# Designing a minibinder for ribosome-binding factor A

The target is ribosome-binding factor A from Bacteria division WOR-3.

Target sequence: MQYRERRVADAIRDIVADIILTKIADPGVGFVTVTRCSLSRDLRNATIYFSAMGDEEERQRSLAHLEHARGFIRHQLGLRLKMKFLPDIHFELDEILAQEQRIGKLLDELNPKPETEPQPGNEENN

Starting binder: DENMRFKQMMAAMKTEEEFRRIAEEALEAFMRRGKVTPEEAEGILPLFLRQFRFRMAEERRAAQ

The two are predicted to dock like this:
């Protein structure tokens, strides 16, 4: 059972990613990539996690436009995925990449500037 | 719209090498604009390649 749910979730992930790339011309979606899909145990809800390029405002715009297109995307998914129950589709920004970026900023703060002037020291001003 | 142009080019690529080159170019353009960090770009590129490989596998099955 768990492997069937994972197979279905992976298929949804890949099919939805293709639909977004090839079937949606809305510029408000922006440039996004689907990272993973989480399928509820009863198979009735699928959450599509995605990463969007841009600042926080652009990321929220991408989310809003994907949510607006949710019915169209679900319809396109239904043409390609043969299930007794086609799950409802939900979109979420993938926080894993955001958390990794936050960790990198913290490391930069703990380890400031001197590394930007490497060794020679001939032409650099510290 | 440059974003739409990159998406159209990526959708049209037929080999992984061509697709990778265009995807890298798009990510570099986003980095120059401050819209993506290098760390994010490194994480995103494999996801694009996974999506490309899925599309090619789908096209191969449909051709049979």
């Amino acid at each position: 059972m768990q492997y069937r749910e994972r197979r279905v979730a992976d298929a949804i992930r890949d099919i939805v990613a293709d639909i977004i790339l090839t079937k949606i011309a809305d510029p408000g979606v922006g440039f996004v990539t689907v990272t993973r899909c989480s399928l509820s145990r009863d198979l009735r809800n699928a959450t599509i996690y995605f990463s969007a390029m841009g600042d926080e405002e652009e990321r929220q715009r991408s989310l809003a436009h994907l949510e607006h297109a949710r019915g169209f995307i679900r319809h396109q998914l239904g043409l390609r995925l043969k299930m007794k129950f086609l799950p409802d589709i939900h979109f979420e920004l993938d926080e894993i990449l955001a958390q990794e970026q936050r960790i990198g900023k913290l490391l930069d703060e703990l380890n400031p500037k001197p590394e930007t002037e490497p060794q020679p020291g001939n032409e650099e001003n510290n | 719209d440059e974003n739409m142009r990159f998406k159209q080019m990526m959708a049209a690529m037929k080999t992984e090498e061509e697709f990778r080159r265009i995807a890298e170019e798009a990510l570099e353009a986003f980095m120059r604009r401050g819209k993506v960090t290098p760390e994010e770009a490194e994480g995103i590129l494999p996801l694009f390649l996974r999506q490309f490989r899925f599309r090619m596998a789908e096209e191969r099955r449909a051709a049979q």

All structures and substitution effects described here come from computational prediction, not measurement.

## The binder's loop and flanking helices

What happens when the starting binder, the initial template, receives p.Phe30Trp and p.Lys35Arg? Predicted binding is weaker. In the template, Phe30 in helix 2 rests on target Phe31 and Met53, while Lys35 in the loop forms a backbone hydrogen bond with target Gly54 and a salt bridge with target Glu58. Both replacements keep their chemical class but add bulk. The design has no reliable pose, so their contacts are unknown.

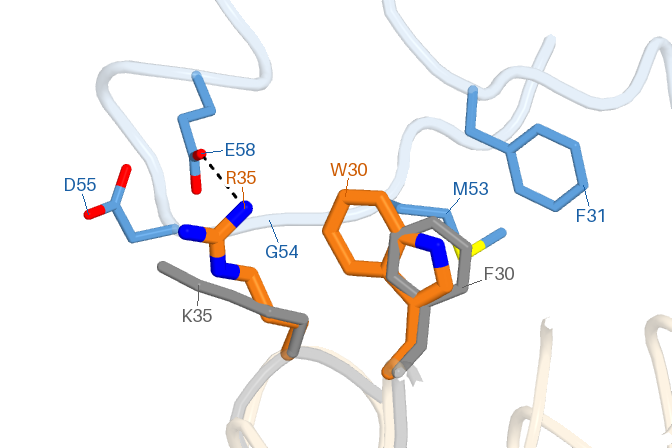
Substitutions p.Phe30Trp and p.Lys35Arg near target Phe31, Met53, Gly54 and Glu58, with old side chains gray, new ones orange and target residues blue. In every panel, a dashed line is a polar contact in that particular model; the text goes by what most predictions agree on, which may be fewer bonds.

How does a design with p.Lys35His, p.Glu40Tyr and p.Phe54Lys compare? The modelled interface deteriorates. His35 still touches target Gly54 but loses the hydrogen bond and salt bridge. In helix 3, Tyr40 gains a contact with target Ser51, whereas Lys54 only grazes target Asp14, giving up the phenylalanine's packing on Asp14 and Ile15. Binder Arg50 and Gln51 also lose hydrogen bonds to the target backbone.

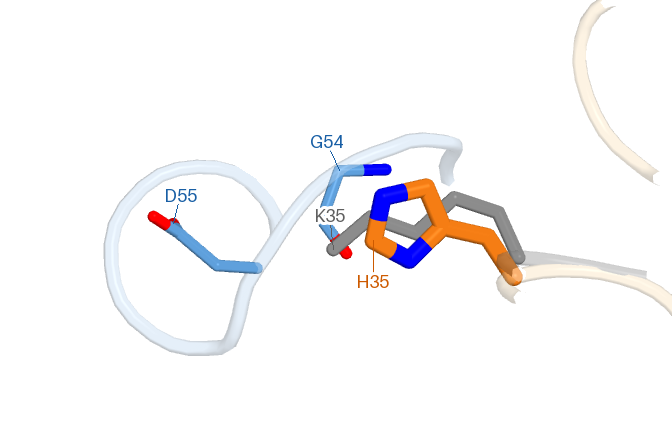
Substitution p.Lys35His beside target Gly54 and Asp55, with the old binder superimposed on the new pose.

What follows from p.Lys35Met, p.Phe48Tyr and p.Phe54Glu? Predicted affinity decreases sharply, and the binder cannot be placed with confidence. Methionine cannot form a salt bridge with target Glu58. Tyrosine adds a hydroxyl where binder Phe48 lies against target Phe31 and Thr33, and glutamate puts a negative charge where the old ring met target Asp14. Any of these could contribute.

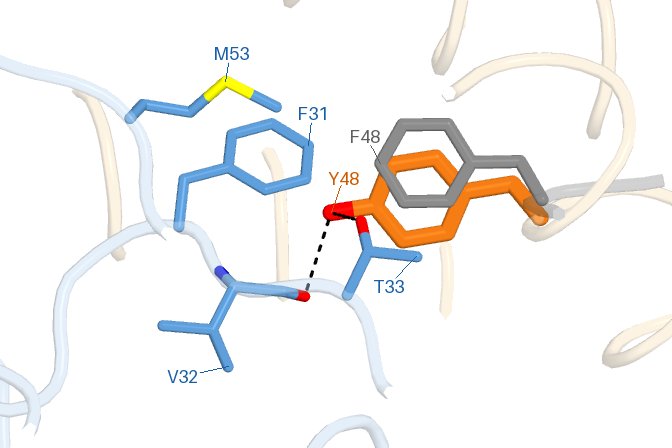
Substitution p.Phe48Tyr with target Phe31, Val32, Thr33 and Met53.

What is the effect of p.Ile44Val with p.Arg55Asn, both in helix 3? Predicted binding weakens, with no dependable pose. The template's Ile44 sits on target Thr33 and Met53, and valine offers less nonpolar surface there. Binder Arg55 only brushes target Asp18 and Leu21, although losing its charge near the aspartate might matter.

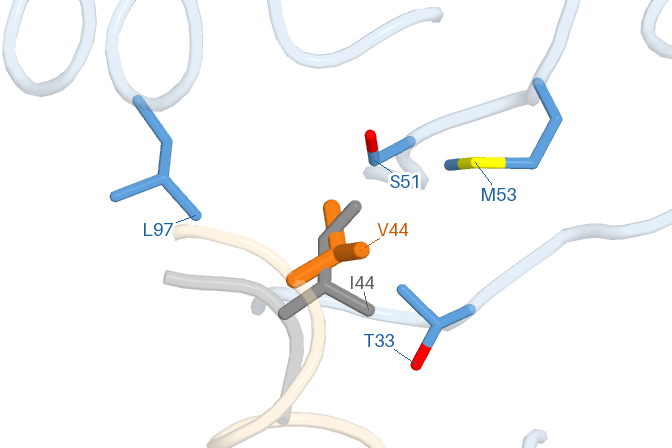
Substitution p.Ile44Val near target Thr33, Ser51, Met53 and Leu97.

How does the template respond to p.Ala26His and p.Phe54Val? The modelled interface deteriorates greatly, leaving the pose uncertain. Ala26 in helix 2 lies just within reach of target Phe31, where histidine may be crowded. Valine at binder position 54 is hydrophobic, but it is shorter than phenylalanine and less suited to a helix, so it may cover target Asp14 and Ile15 poorly.

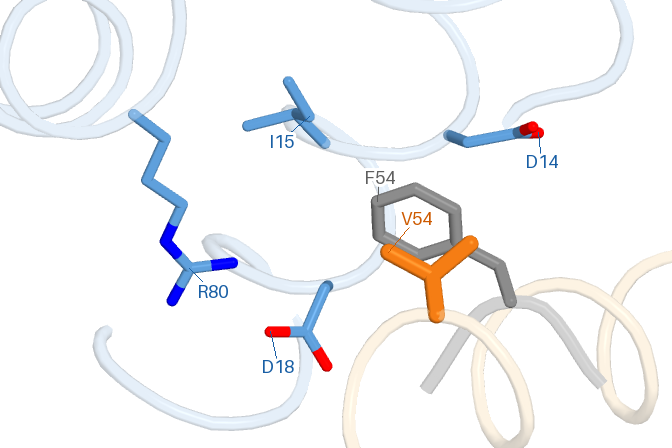
Substitution p.Phe54Val with target Asp14, Ile15, Asp18 and Arg80.

## The face against the target's strands

What do p.Phe30Ile, p.Ile44Val and p.Arg50Ser do together? Predicted affinity decreases. Ile30 and Val44 keep their predecessors' partners, so the clearest change is at binder position 50. Arginine there lies against target Arg13, despite their like charges, and hydrogen-bonds to the backbone of target Val34 and Thr35. Serine seems too short to do this and merely skims target Asp14. Binder Gln51 also loses its hydrogen bond to target Ala17.

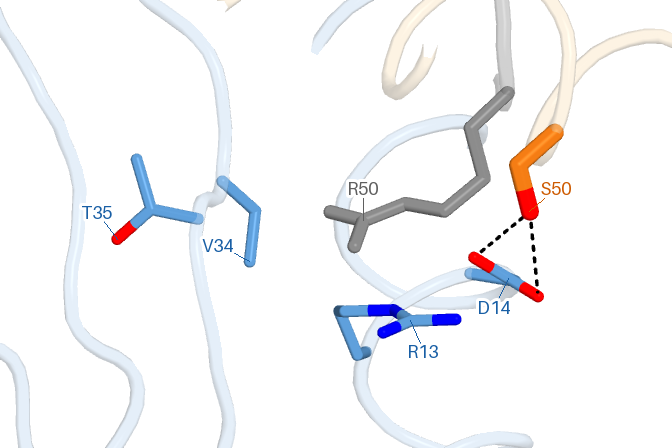
Substitution p.Arg50Ser with target Arg13, Asp14, Val34 and Thr35.

Where do p.Asn3Gln, p.Phe30Met and p.Ile44Phe lead? Predicted binding is stronger, and this design becomes the template. Phe44 keeps the isoleucine's contacts with target Thr33 and Met53 and extends to Ser51 and Ala52, suggesting that a broad ring suits this strand surface. In helix 1, Gln3 packs against target Phe31 and hydrogen-bonds to its backbone, where asparagine hardly reached. Met30 retains the old partners. The gain cannot be assigned to one substitution.

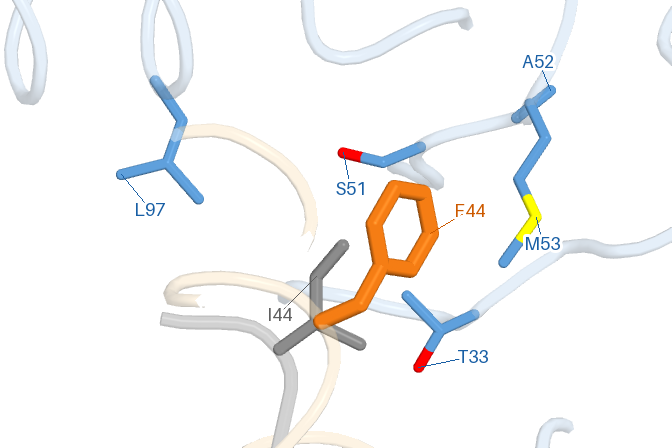
Substitution p.Ile44Phe with target Thr33, Ser51, Ala52 and Met53.

What comes of adding p.Gly43Arg and p.Phe44Trp? Predicted affinity is essentially unchanged, so the template stays. Arg43 reaches target Leu97, and Trp44 spreads onto target Phe31 and Val32. However, binder Phe48 loses target Thr33 and Met53, and binder Ala11 loses target Leu21. The larger ring may take over surface that a neighbour already covered.

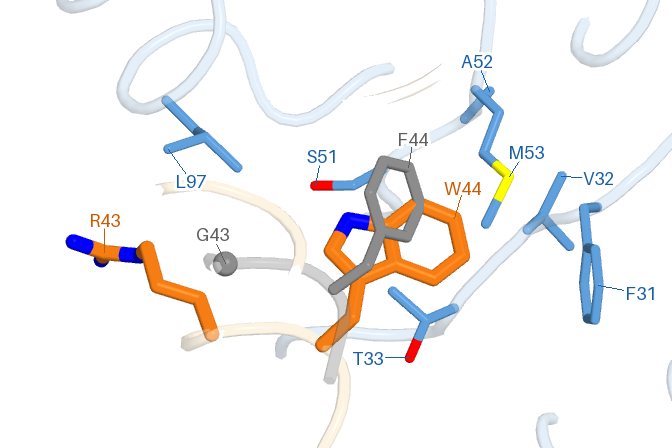
Substitutions p.Gly43Arg and p.Phe44Trp with target Phe31, Val32, Thr33, Met53 and Leu97.

How does the template fare with p.Met30Asn and p.Gly43Val? The modelled interface improves, and both substitutions are carried forward. Val43 gives helix 3 a nonpolar contact with target Ile96, where glycine had almost no contact with the target. That is a plausible source of the gain. The other contacts do not explain it: Asn30 keeps target Met53 but leaves Phe31, and binder Gln3 loses its hydrogen bond.

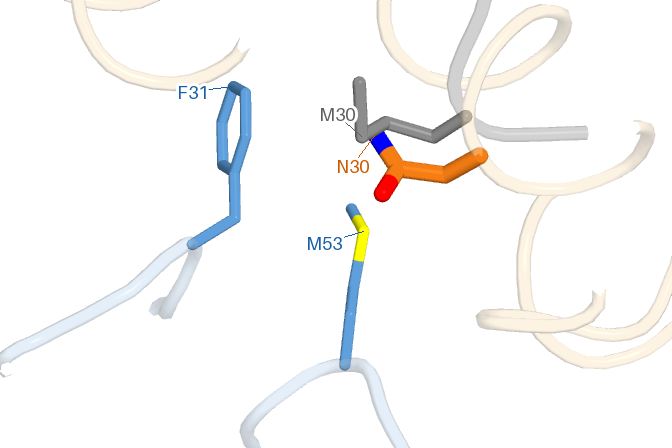
Substitution p.Met30Asn beside target Phe31 and Met53.

What results from p.Glu39Gln and p.Phe44Arg? Predicted binding is much weaker. Gln39 removes a like-charge pairing with target Glu100 but loses target Leu97. Arg44 hydrogen-bonds to target Thr33, Ser51 and Ala52, yet gives up the ring's packing on Thr33 and Ile96, and binder Phe6 and Phe48 lose contacts too. The new bonds may not repay the cost of putting a charge on a largely nonpolar patch.

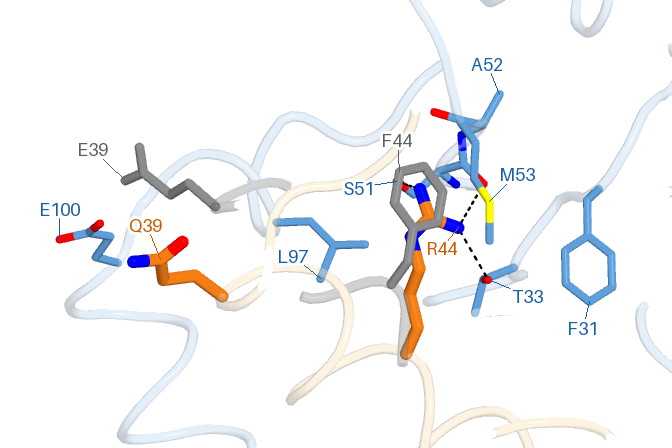
Substitutions p.Glu39Gln and p.Phe44Arg with target Thr33, Ser51, Ala52, Met53, Leu97 and Glu100.

## Polar contacts of the loop and helix 3

What happens with p.Lys35Tyr and p.Arg50Ile? Predicted affinity falls steeply. Tyr35 lies on target Met53 and Gly54, without the lysine's backbone hydrogen bond or its salt bridge to target Glu58. Ile50 scarcely reaches target Asp14, and its side chain cannot donate hydrogen bonds. Binder Gln51 shifts its bond from target Ala17 to Val34. Hydrophobic side chains appear to be poor replacements for these polar links.

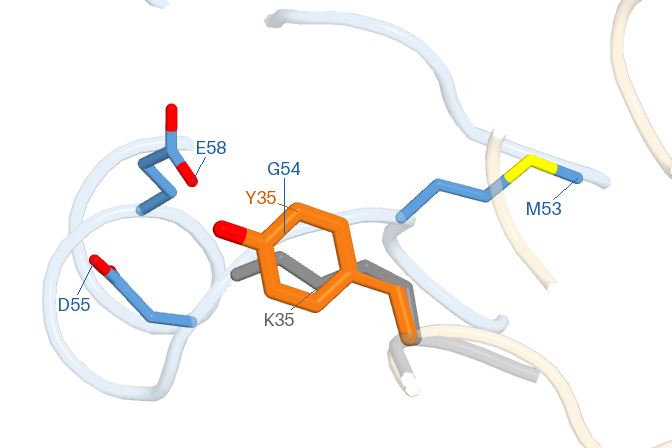
Substitution p.Lys35Tyr with target Met53, Gly54 and Glu58, the old binder overlaid on the new pose.

How do p.Arg53Glu and p.Arg55Tyr affect the template? The modelled interface deteriorates severely, and no trustworthy pose emerges. Binder Arg55 now rests against target Asp18, while binder Arg53 has no stable target contact. The pair makes helix 3 considerably more negative, which may be unfavorable near the target's acidic residues, but the contacts cannot establish this.

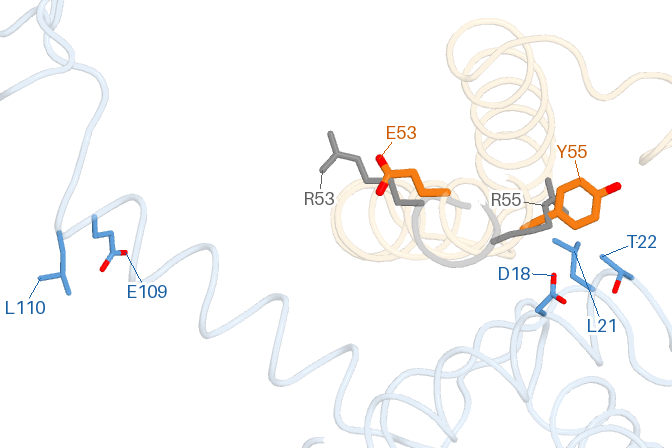
Substitutions p.Arg53Glu and p.Arg55Tyr with target Asp18, Leu21, Glu109 and Leu110.

What is the outcome of p.Gln3Glu, p.Arg50Gln and p.Phe54Lys? Predicted binding is far weaker. Glu3 still meets target Phe31. Gln50 touches target Leu106 instead of bonding to the backbone of target Val34 and Thr35. Lys54 gains a salt bridge with target Asp14, but loses Ile15 and sits near the positive Arg13. An attractive charge pair does not guarantee a better design when other contacts are sacrificed.

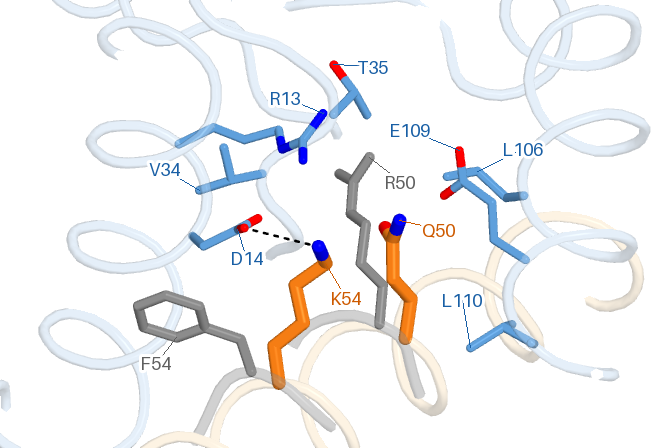
Substitutions p.Arg50Gln and p.Phe54Lys with target Arg13, Asp14, Val34, Thr35 and Leu106.

What about p.Gln51Trp combined with p.Phe54Ile? Predicted affinity decreases greatly. Trp51 spreads across target Ala17, Asp18 and Leu21 and loses the glutamine's hydrogen bond to Ala17. Ile54 keeps target Asp14 but not Ile15. Binder Arg50 also leaves target Arg13, and binder Phe6 leaves target Phe31, so the bulky tryptophan may disturb how the binder sits.

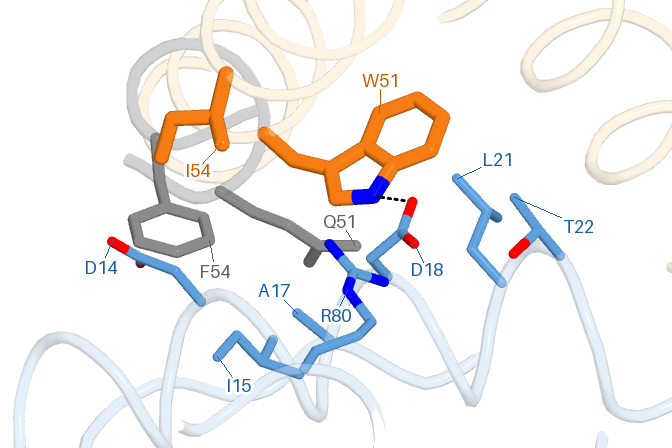
Substitutions p.Gln51Trp and p.Phe54Ile with target Asp14, Ile15, Ala17, Asp18 and Leu21.

## Helix 3 and helix 1 at the interface

How does a design carrying p.Arg20Asn, p.Phe44Pro and p.Phe48Leu perform? The modelled interface is much poorer. Binder position 20 has no lasting target contact before or after. Pro44 retains only glancing contact with target Thr33 and Met53 and may distort helix 3, while the smaller Leu48 loses target Met53. In helix 1, Phe6 and Lys7 part from target Phe31, suggesting that the effects spread beyond the substituted sites.

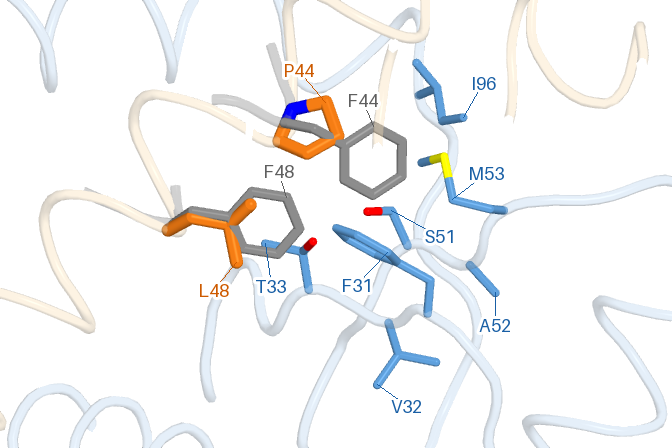
Substitutions p.Phe44Pro and p.Phe48Leu with target Phe31, Thr33, Ser51, Met53 and Ile96.

What do p.Glu39Ala and p.Arg53Gly bring? Predicted binding weakens considerably. Ala39 loses the glutamate's contact with target Leu97, along with its repulsion from target Glu100. Binder position 53 makes no steady contact in either form, so local contacts explain little, though glycine may destabilize helix 3. Helix 1 rearranges: Lys7 and Met10 leave target Phe31, and Lys7 bonds to the backbone of target Ile20 and Ile24 instead of Gly30.

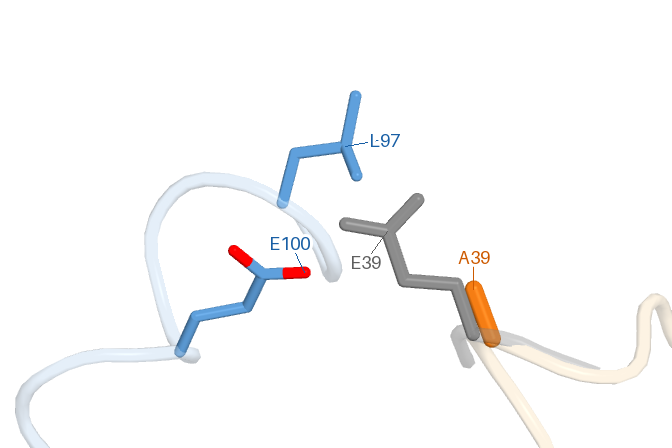
Substitution p.Glu39Ala near target Leu97 and Glu100.

What changes with p.Gln3Asn and p.Gln51Asn? Predicted affinity increases, making this design the template. Asn3, the starting residue, keeps the contact with target Phe31. Asn51 stays against target Ala17 without the glutamine's hydrogen bond. Meanwhile, binder Pro46 gains target Leu110, and binder Leu47 gains target Leu106 and Leu110. The shorter side chains may allow a fit that includes this hydrophobic helix, though neither substitution is tested alone.

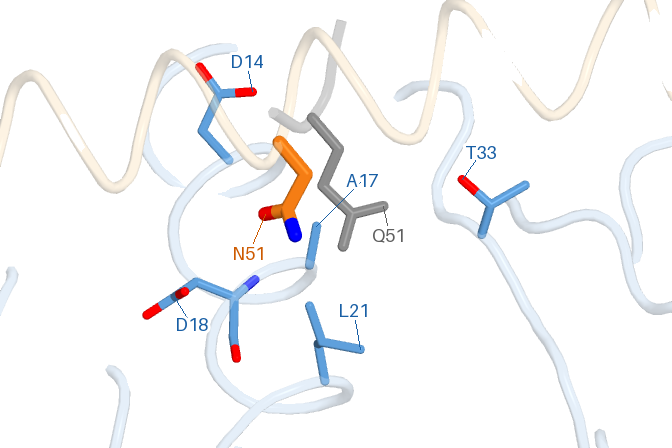
Substitution p.Gln51Asn with target Asp14, Ala17, Asp18 and Leu21.

How does this template take p.Lys7Glu, p.Lys35Tyr and p.Phe54Leu? Predicted binding is far weaker, with no credible pose. The template's Lys7 lies on target Leu21 and Phe31 and hydrogen-bonds to the backbone of Gly30, a role that glutamate's shorter, acidic side chain is unlikely to fill. Tyr35 cannot form the salt bridge to target Glu58, and Leu54 lacks the ring that spans target Asp14, Ile15 and Asp18.

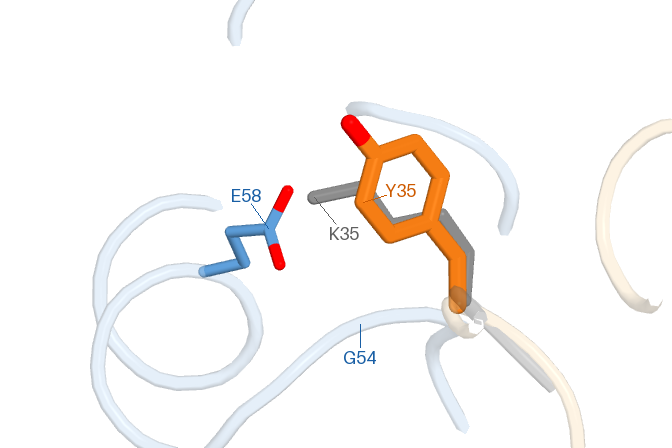
Substitution p.Lys35Tyr beside target Gly54 and Glu58, with the variant placed on the earlier design's pose.

## What the target wants from a binder

The best design carries p.Phe30Asn, p.Gly43Val, p.Ile44Phe and p.Gln51Asn. Its predicted binding is far stronger than the starting binder's, and its interface is modelled with confidence.

Final binder: DENMRFKQMMAAMKTEEEFRRIAEEALEANMRRGKVTPEEAEVFLPLFLRNFRFRMAEERRAAQ

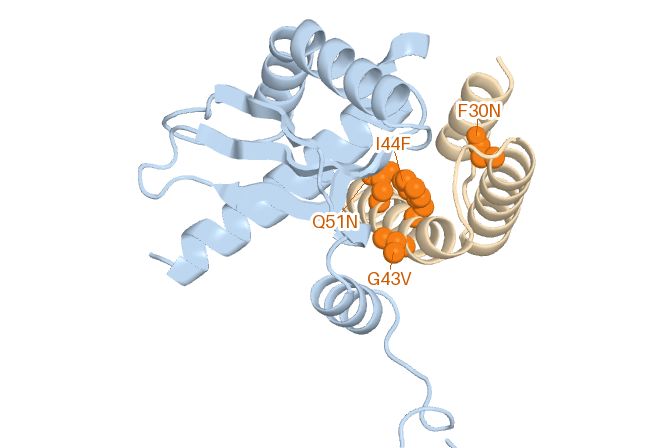
The whole final complex, with the target pale blue, the binder pale orange and side chains that differ from the start as orange spheres.

The predictions favor aromatic cover for the target's strands, with binder Phe44 on target Thr33, Ser51, Ala52 and Met53, and binder Phe48 on target Phe31 and Thr33. Binder Asn3, Phe6, Lys7, Met10 and Ala26 surround that same Phe31. On the target's helices, they favor binder Phe54 across Asp14, Ile15 and Asp18, and nonpolar binder residues at 43, 46 and 47 against Leu97, Leu106, Leu107 and Leu110.

They also favor long, basic side chains at key polar sites: binder Lys35 for target Glu58, binder Arg50 for the backbone of target Val34 and Thr35, and probably binder Lys7 for that of target Gly30. A compact asparagine is accommodated at binder positions 30 and 51.

Because every design combines substitutions, the cautions for single positions are inferences. The predictions argue against replacing binder Lys35, Arg50 or Phe54, against a small or charged residue at 44, and against tryptophan at 51. They also discourage proline at 44, glycine at 53 and the loss of Arg55 in helix 3, and show that new contacts are worth little if they displace the ones already holding the interface together.